# Substitutions in a minibinder against a Gilvimarinus DUF3887 protein

The target is a DUF3887 domain-containing protein from Gilvimarinus.

Target sequence: MLRRLTATLLCLLCFHFVQAYEPSPQERQNAQATALQYIEHLNAGEYREAYDMHSELLNQRMDYERFAKSQAAFSDNSGKSLSDTLVGANWQLDPAKAPAEGFYVEYEFACEYQNVTPCEQTLVLYSELGERFSVMRHSRSYVNTQTGKRTGRFIAKPGNFSRL

Starting binder: DDEEEEYNMTSNRDKKTGKFNIDVTDERGDKVLKLSLSLEEVQAQLRKLGVPDEFDDLSSPEFFQALIEIVQYFLAIQNA

Predicted starting complex, target first:
């Protein structure tokens, strides 16, 4: 009985404090500067520089040659970058299932290229202390206007498949 | 979120056959699924999944999301 009352009270207190993490101005500036720099490197064909902004975890799964070839192919097919506009940010501190403790932010950008519209790209950035951010994920959803091909991303959770 | 994985899907409709050619890659860029489905086959899969199978525009984002539902199902049975 006492344990249930304590658990209920803790849940209510947690419920009152369960809000989206609000970054400090410095954390926001550090993360946004990193996101914009990464996009600028990709748009400029500076793939080594972009690769060096990746987290160690990302680069353990993606070698440089594969990364650079993929990004170069996108650039060749898409033409010149016309715009990149930040449209959303979602911040989390110490998310329960993350690979490491620290600050996470998911950015959404609306993008446009000579041969690509509509376009959306997603960046997930990580920082242990909120000072230096690295890129944990990057993906694009888009339509190539020359070929008509549609490319997009999706996230699959274990709970969305039969192994639930 | 360690168990979440991001996939990339490309869909293109073959003008001669009308089939949807679907390619799926994982976070590393490795190909994990390739499908070629007629519209009838897509609709049958959507009915089996209990989701809407009627679309005004097959080039719409809504239709693309429906193809993702099919792909998620195929990935699930492939990994089971």
């Amino acid at each position: 009985m006492l344990r249930r009352l304590t658990a209920t009270l803790l849940c209510l207190l947690c419920f009152h404090f369960v809000q989206a993490y609000e970054p400090s101005p410095q954390e926001r500036q550090n993360a946004q500067a990193t996101a914009l720099q990464y996009i600028e490197h990709l748009n400029a064909g500076e793939y080594r520089e972009a690769y060096d902004m990746h987290s160690e975890l990302l680069n353990q799964r993606m070698d440089y040659e594969r990364f650079a070839k993929s990004q170069a192919a996108f650039s060749d097919n898409s033409g010149k970058s016309l715009s990149d506009t930040l449209v959303g940010a979602n911040w989390q501190l110490d998310p329960a299932k993350a690979p490491a403790e620290g600050f996470y932010v998911e950015y959404e950008f609306a993008c446009e290229y000579q041969n690509v519209t509509p376009c959306e790209q997603t960046l997930v950035l990580y920082s242990e202390l909120g000072e230096r951010f690295s890129v944990m994920r990057h993906s694009r959803s888009y339509v190539n206007t020359q070929t008509g091909k549609r490319t997009g991303r999706f996230i699959a959770k274990p709970g969305n498949f039969s192994r639930l | 979120d360690d168990e979440e994985e991001e996939y990339n899907m490309t869909s293109n409709r073959d003008k001669k056959t009308g089939k949807f050619n679907i390619d799926v890659t994982d976070e590393r860029g490795d190909k994990v699924l390739k499908l070629s489905l007629s519209l009838e086959e897509v609709q049958a899969q959507l009915r089996k999944l209990g989701v809407p199978d009627e679309f005004d525009d097959l080039s719409s984002p809504e239709f693309f999301q429906a193809l993702i539902e099919i792909v998620q199902y195929f990935l699930a049975i492939q990994n089971a």

All structures and binding effects here come from computation, and none has been measured in a laboratory.

## Trial 1: p.Glu5Tyr and p.Met9Lys

On the binder's first strand, Glu5 and Met9 make backbone hydrogen bonds with target Ala156 and Gly152, respectively. Met9 also rests against target Phe154.

Versus the starting design, the variant is predicted to bind worse. It has no reliable modelled placement, but burying a charged lysine beside Phe154 could be costly.

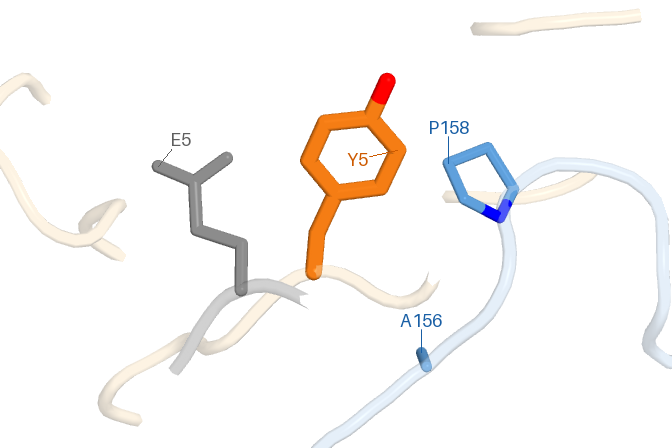
Binder p.Glu5Tyr near target Ala156 and Pro158, with the old side chain gray, the new one orange and target residues blue. Throughout, dashed lines are the polar contacts of just the one model drawn; a bond that most other predictions lack is treated as absent in the text.

## Trial 2: p.Asn12Ser and p.Val42Ile

Binder Asn12, on the first strand, lies against target Lys149. Val42, in the binder's first helix, has no consistent target contact.

The predicted effect on binding is roughly null, so the starting design remains the current lead. Ser12 keeps the contact, and Ile42 makes none. Binder Tyr73 reaches target Phe161 without evident benefit.

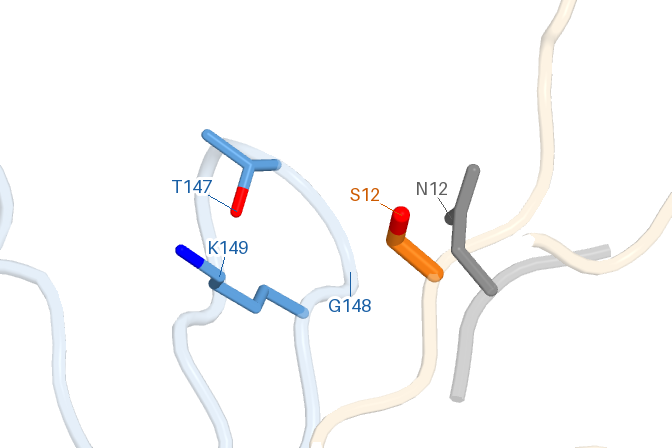
Binder p.Asn12Ser near target Thr147, Gly148 and Lys149.

## Trial 3: p.Glu4Pro, p.Asn8Arg and p.Ser59Met

Binder loop residue Glu4 contacts target Ile155 and Lys157, while strand residue Asn8 only grazes the target. Binder Ser59, in another loop, hydrogen-bonds through its backbone to target Arg150.

In silico, affinity is on par with the current lead. Pro4 loosens its contacts, Arg8 settles against target Thr151, and Met59 retains the backbone bond. Small gains and losses may cancel.

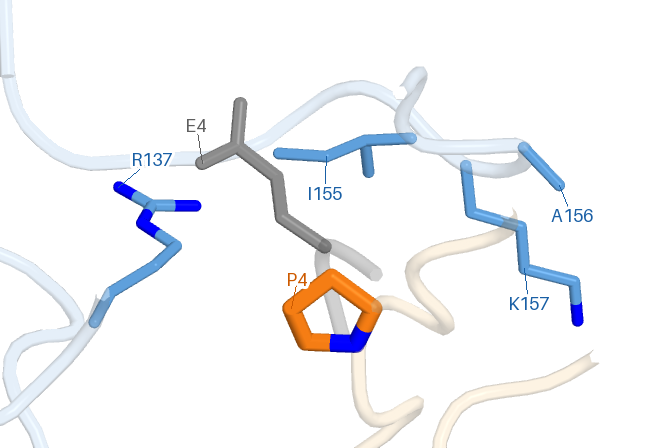
Binder p.Glu4Pro near target Ile155, Ala156 and Lys157.

## Trial 4: p.Val24Met and p.Gly29Trp

Val24, on the binder's second strand, touches target Phe154. Binder loop residue Gly29 has no lasting target contact.

The computed effect is strongly unfavorable for binding, and no dependable arrangement emerges. Methionine may fit poorly beside Phe154, or tryptophan may strain a loop that needs glycine's flexibility.

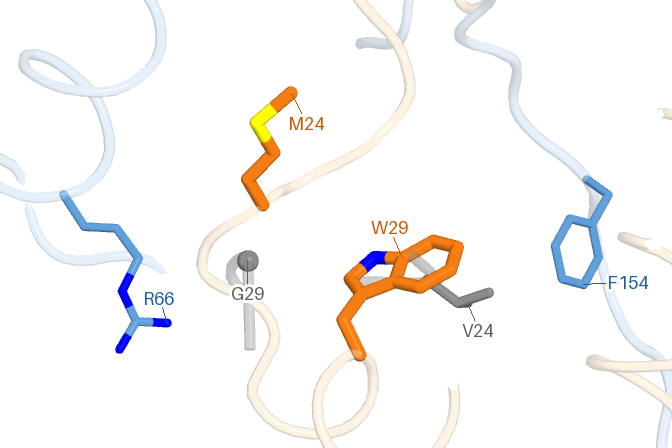
Binder p.Val24Met and p.Gly29Trp, overlaid on the earlier design's pose, with target Arg66 and Phe154.

## Trial 5: p.Glu3Asp, p.Ser11Asp and p.Asn12Asp

Binder loop residue Glu3 brushes target Ala156 and Pro158. Binder Ser11 pairs backbones with target Arg150, and Asn12 meets target Lys149.

The set is predicted to be affinity-reducing. Yet Asp11 adds a salt bridge to Arg150, Asp12 still touches Lys149, and Asp3 stays peripheral. The contacts do not explain the decline, though aspartate generally suits strands poorly.

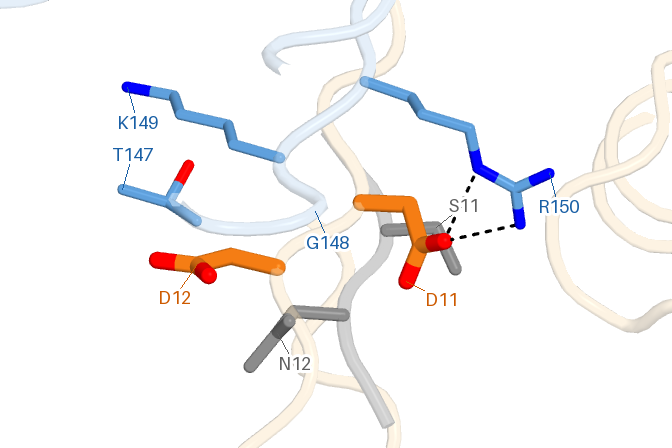
Binder p.Ser11Asp and p.Asn12Asp near target Lys149 and Arg150.

## Trial 6: p.Met9His, p.Arg28Tyr and p.Asp30Gln

Binder Met9 lies against target Phe154. In a binder loop, Arg28 touches target Arg61 and bonds through its backbone to target Arg66, which also forms a salt bridge with binder Asp30.

The variant is expected to bind about as well as the current lead. His9 preserves the strand pairing and Phe154 contact, and Tyr28 meets target Leu58 and Arg61. The salt bridges from binder positions 27 and 30 disappear, suggesting they are dispensable or compensated for.

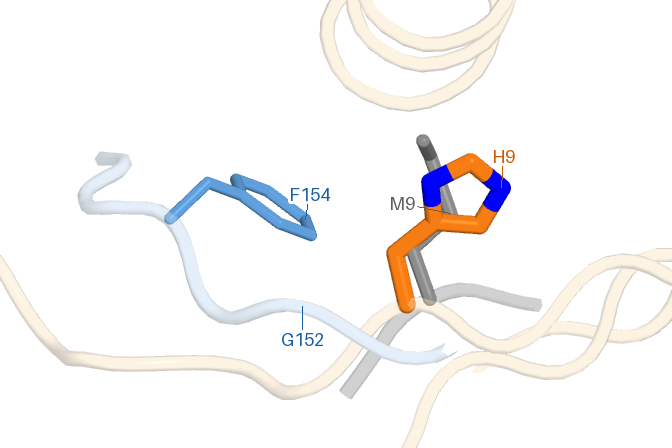
Binder p.Met9His near target Gly152 and Phe154.

## Trial 7: p.Phe64Met and p.Gln72Ser

In the binder's second helix, Phe64 covers target Arg150, Thr151 and Gly152, while Gln72 touches target Phe154.

The predicted effect on binding is unfavorable, and the complex's geometry is uncertain. Both replacements are smaller and may leave gaps against the target strand.

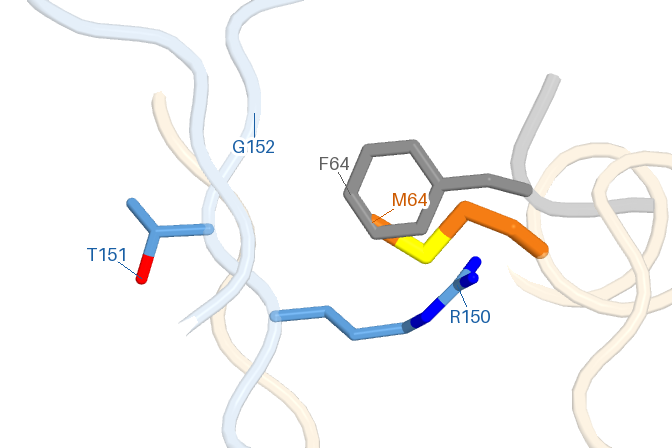
Binder p.Phe64Met near target Arg150, Thr151 and Gly152.

## Trial 8: p.Glu4Met, p.Glu6Arg and p.Phe64Met

Binder Glu4 touches target Ile155 and Lys157, and binder Phe64 covers target Arg150 through Gly152. Glu6, on the binder's first strand, contacts target Ile155 and forms a salt bridge with target Arg153.

In silico, affinity declines sharply, with no trustworthy placement. Arg6 would turn attraction to Arg153 into repulsion, and losing the Phe64 ring may compound the damage.

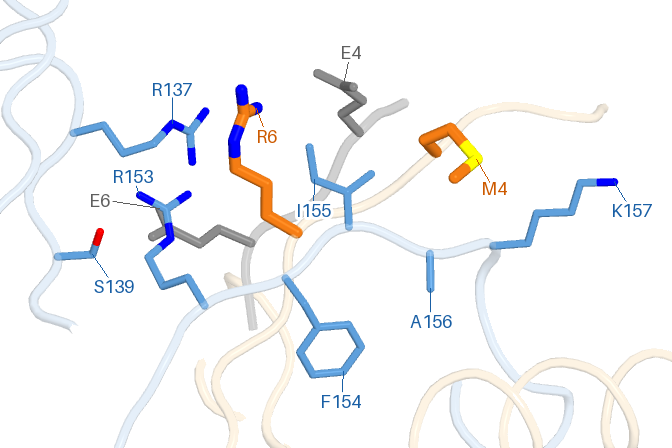
Binder p.Glu6Arg and p.Glu4Met near target Arg137, Arg153, Ile155 and Lys157.

## Trial 9: p.Glu5Met and p.Asp30Glu

Binder Glu5 pairs backbones with target Ala156, and binder Asp30 forms a salt bridge with target Arg66.

The computed effect is unfavorable for binding, and the binder's position is unresolved. Since Glu30 conserves the charge, suspicion falls on position 5, where methionine, like tyrosine earlier, may fit poorly. Neither substitution is isolated.

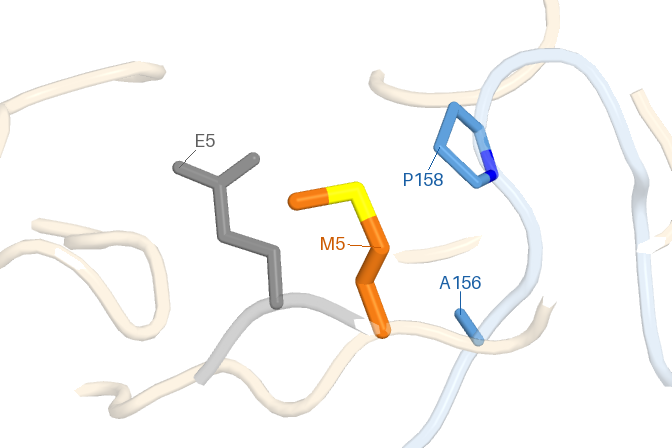
Binder p.Glu5Met near target Ala156 and Pro158.

## Trial 10: p.Glu5Gly, p.Gln72Lys and p.Leu75Ala

Binder Glu5 contributes its backbone bond to target Ala156. Gln72 and Leu75, in the binder's second helix, both touch target Phe154.

The combination is predicted to be affinity-enhancing and becomes the current lead. Gly5 keeps the bond, and Lys72 reaches both Phe154 and Ala156. Ala75 now meets target Phe161, as do binder Leu33 and Val71, while binder Asn79 touches target Gly159. Trimming positions 5 and 75 may make room for this stretch of the target.

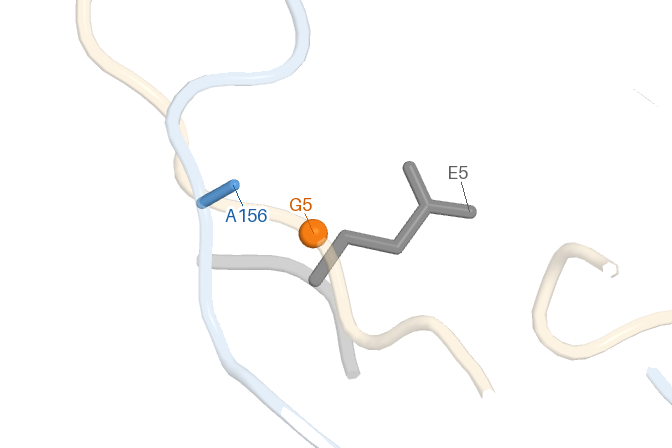
Binder p.Glu5Gly beside target Ala156.

## Trial 11: p.Glu6Gln, p.Thr10Asn and p.Val24Lys

Binder Glu6 now forms salt bridges with target Arg137 and Arg153. On the same binder strand, Thr10 touches target Lys149 and hydrogen-bonds to target Thr151. Binder Val24 adjoins target Phe154.

Versus the current lead, the variant is predicted to bind far worse, and it cannot be placed reliably. Gln6 lacks the charge for salt bridges, while Lys24 would bring charge into a nonpolar pocket. Either could matter.

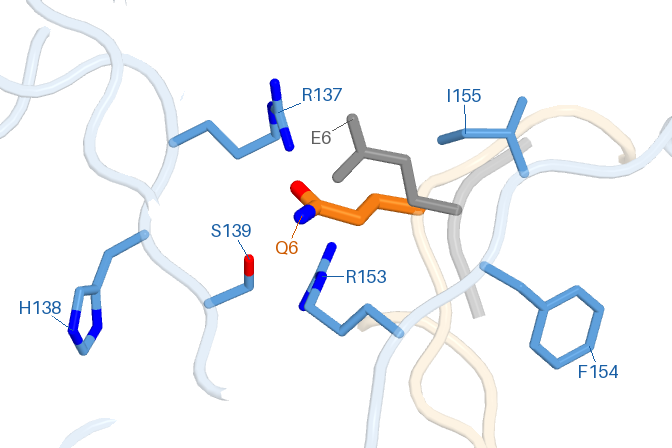
Binder p.Glu6Gln, overlaid on the earlier design's pose, near target Arg137, Arg153 and Ile155.

## Trial 12: p.Asp2Asn and p.Asn12Val

Asp2, in the binder's opening loop, has no persistent target contact. Binder Asn12 sits against target Lys149.

The predicted effect on binding is favorable, making this the current lead. Asn2 remains free, Val12 keeps the Lys149 contact, and binder Tyr7 gains target Pro158. Valine favors strands and may suit lysine's hydrocarbon stem, though Asn2 could contribute too.

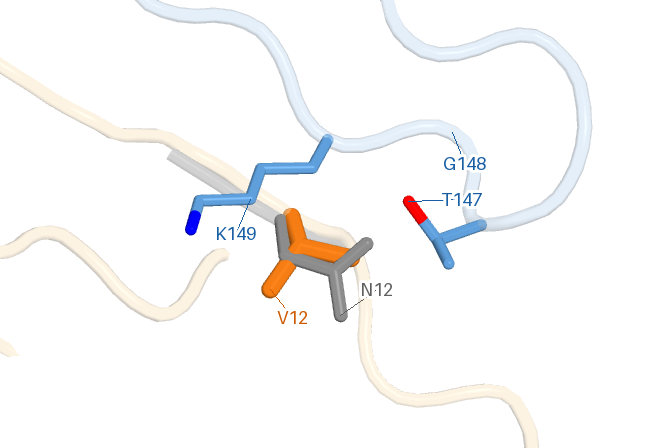
Binder p.Asn12Val near target Thr147, Gly148 and Lys149.

## Trial 13: p.Tyr7Trp and p.Met9Ser

Binder strand residue Tyr7 pairs backbones with target Phe154 and contacts that residue plus target Ala156, Pro158 and Phe161. Binder Met9 also touches Phe154.

In silico, affinity falls below the current lead's. Both backbone bonds survive, but Trp7 loses Pro158 and Phe161, and binder Leu33 also loses Phe161. Tryptophan may displace that segment, while serine offers Phe154 less surface than methionine or histidine.

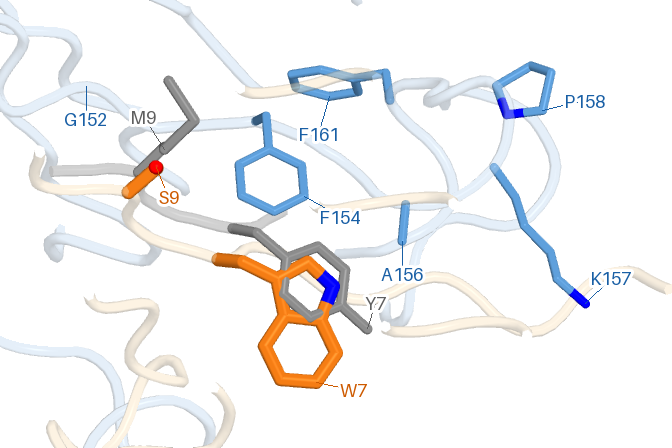
Binder p.Tyr7Trp and p.Met9Ser near target Gly152, Phe154, Pro158 and Phe161.

## Trial 14: p.Glu4Leu and p.Arg28Asp

Binder Glu4 now lies against target Ile155 and Ala156. Binder Arg28 hydrogen-bonds through its backbone to target Arg66.

The computed effect is unfavorable for binding. Leu4 touches Ile155 and target Lys157, and Asp28 retains the backbone bond. These modest shifts leave the loss unexplained.

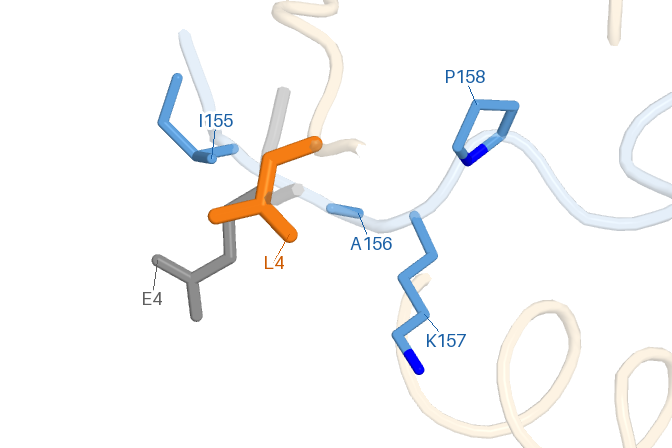
Binder p.Glu4Leu near target Ile155, Ala156 and Lys157.

## Trial 15: p.Phe64Met and p.Ala75Ser

In the binder's second helix, Phe64 spans target Arg150 through Gly152, and Ala75 contacts target Asn160 and Phe161.

The pair is predicted to be strongly affinity-reducing. Met64 loses Gly152 and Ser75 loses Asn160, although binder Ser11 and Leu58 gain contacts with Arg150. Every variant carrying Met64 has fared worse, suggesting that a flat ring fits best over the target glycine, though other substitutions always accompany it.

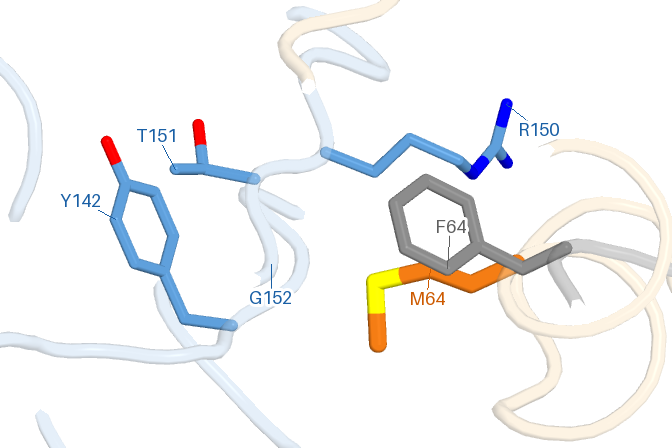
Binder p.Phe64Met near target Arg150, Thr151 and Gly152.

## Trial 16: p.Tyr7Ser and p.Ser60Thr

Binder Tyr7 contacts target Phe154, Ala156, Pro158 and Phe161. Binder loop residue Ser60 only skims target Arg150.

The variant is expected to bind worse than the current lead. Ser7 retains only its backbone bond and contact with Phe154, while Thr60 stays marginal. The missing ring is the likelier cause.

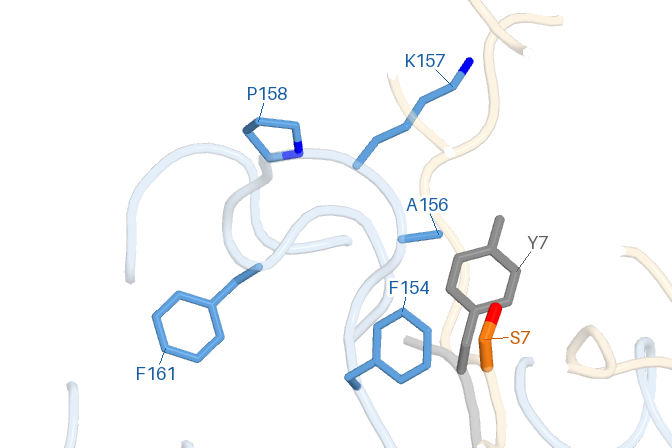
Binder p.Tyr7Ser near target Phe154, Ala156, Pro158 and Phe161.

## Trial 17: p.Glu4Met, p.Thr10Asp and p.Pro61Lys

Binder Glu4 touches target Ile155 and Ala156, and binder Thr10 contacts target Lys149 and Thr151. Pro61, in the binder's second helix, grazes target Arg150.

The predicted effect on binding is strongly favorable, and the variant becomes the current lead. Met4 adds target Lys157. Asp10 keeps the Thr151 hydrogen bond and gains a salt bridge to Lys149, while Lys61 forms one with target Glu108. Binder Leu58 engages Arg150 and binder Val32 meets target Ser162, although the bonds to target Arg66 and Tyr7's contact with target Pro158 disappear. The new charge pairs plausibly help, but no substitution is isolated.

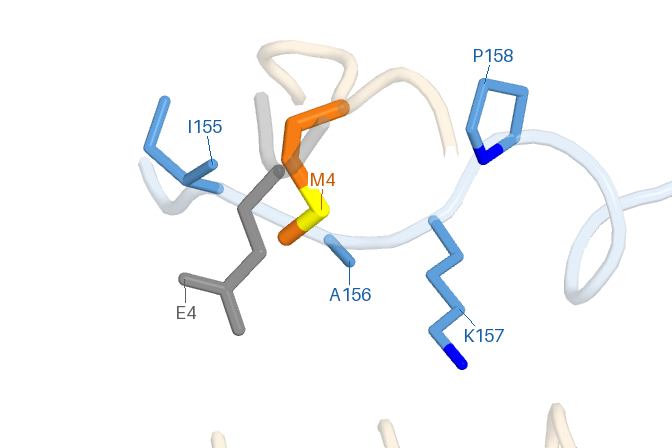
Binder p.Glu4Met near target Ile155, Ala156 and Lys157.

## What the target wants from a binder

The best design combines the substitutions of trials 10, 12 and 17. It is predicted to bind far better than the start, with a confidently modelled interface.

Final binder: DNEMGEYNMDSVRDKKTGKFNIDVTDERGDKVLKLSLSLEEVQAQLRKLGVPDEFDDLSSKEFFQALIEIVKYFAAIQNA

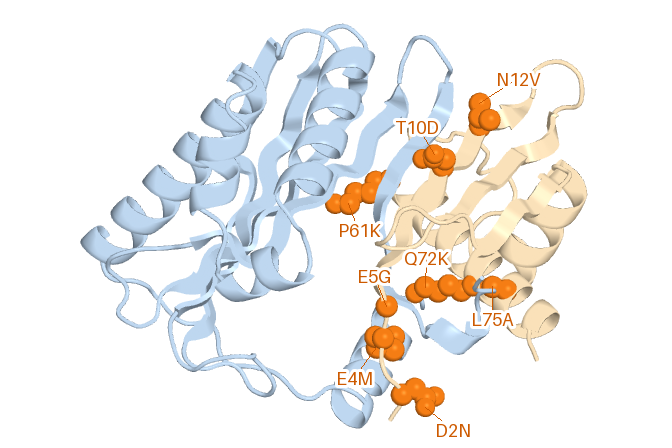
The final complex, with the target pale blue, the binder pale orange and side chains that differ from the start as orange spheres.

The predictions favor a binder strand whose positions 5, 7, 9 and 11 pair backbones with target Ala156, Phe154, Gly152 and Arg150. Around target Phe154 and Phe161, they favor closely fitted, largely nonpolar surfaces: binder Tyr7, Met9, Val24, Leu33, Ile68 and the stem of Lys72, with histidine tolerated at 9. They also favor binder Phe64 over target Gly152, Val12 and Met4 at the strand's ends, and small residues at Gly5 and Ala75.

Favored charges are complementary: binder Glu6 with target Arg137 and Arg153, binder Asp10 with target Lys149, and binder Lys61 with target Glu108. The salt bridge to target Arg66 appears expendable.

The predictions disfavor large hydrophobic residues at binder position 5, loss of the acid at 6, tryptophan or serine at 7, lysine beside the target's Phe154 at 9 or 24, and methionine at 64. Because every trial combines substitutions, each preference remains an inference.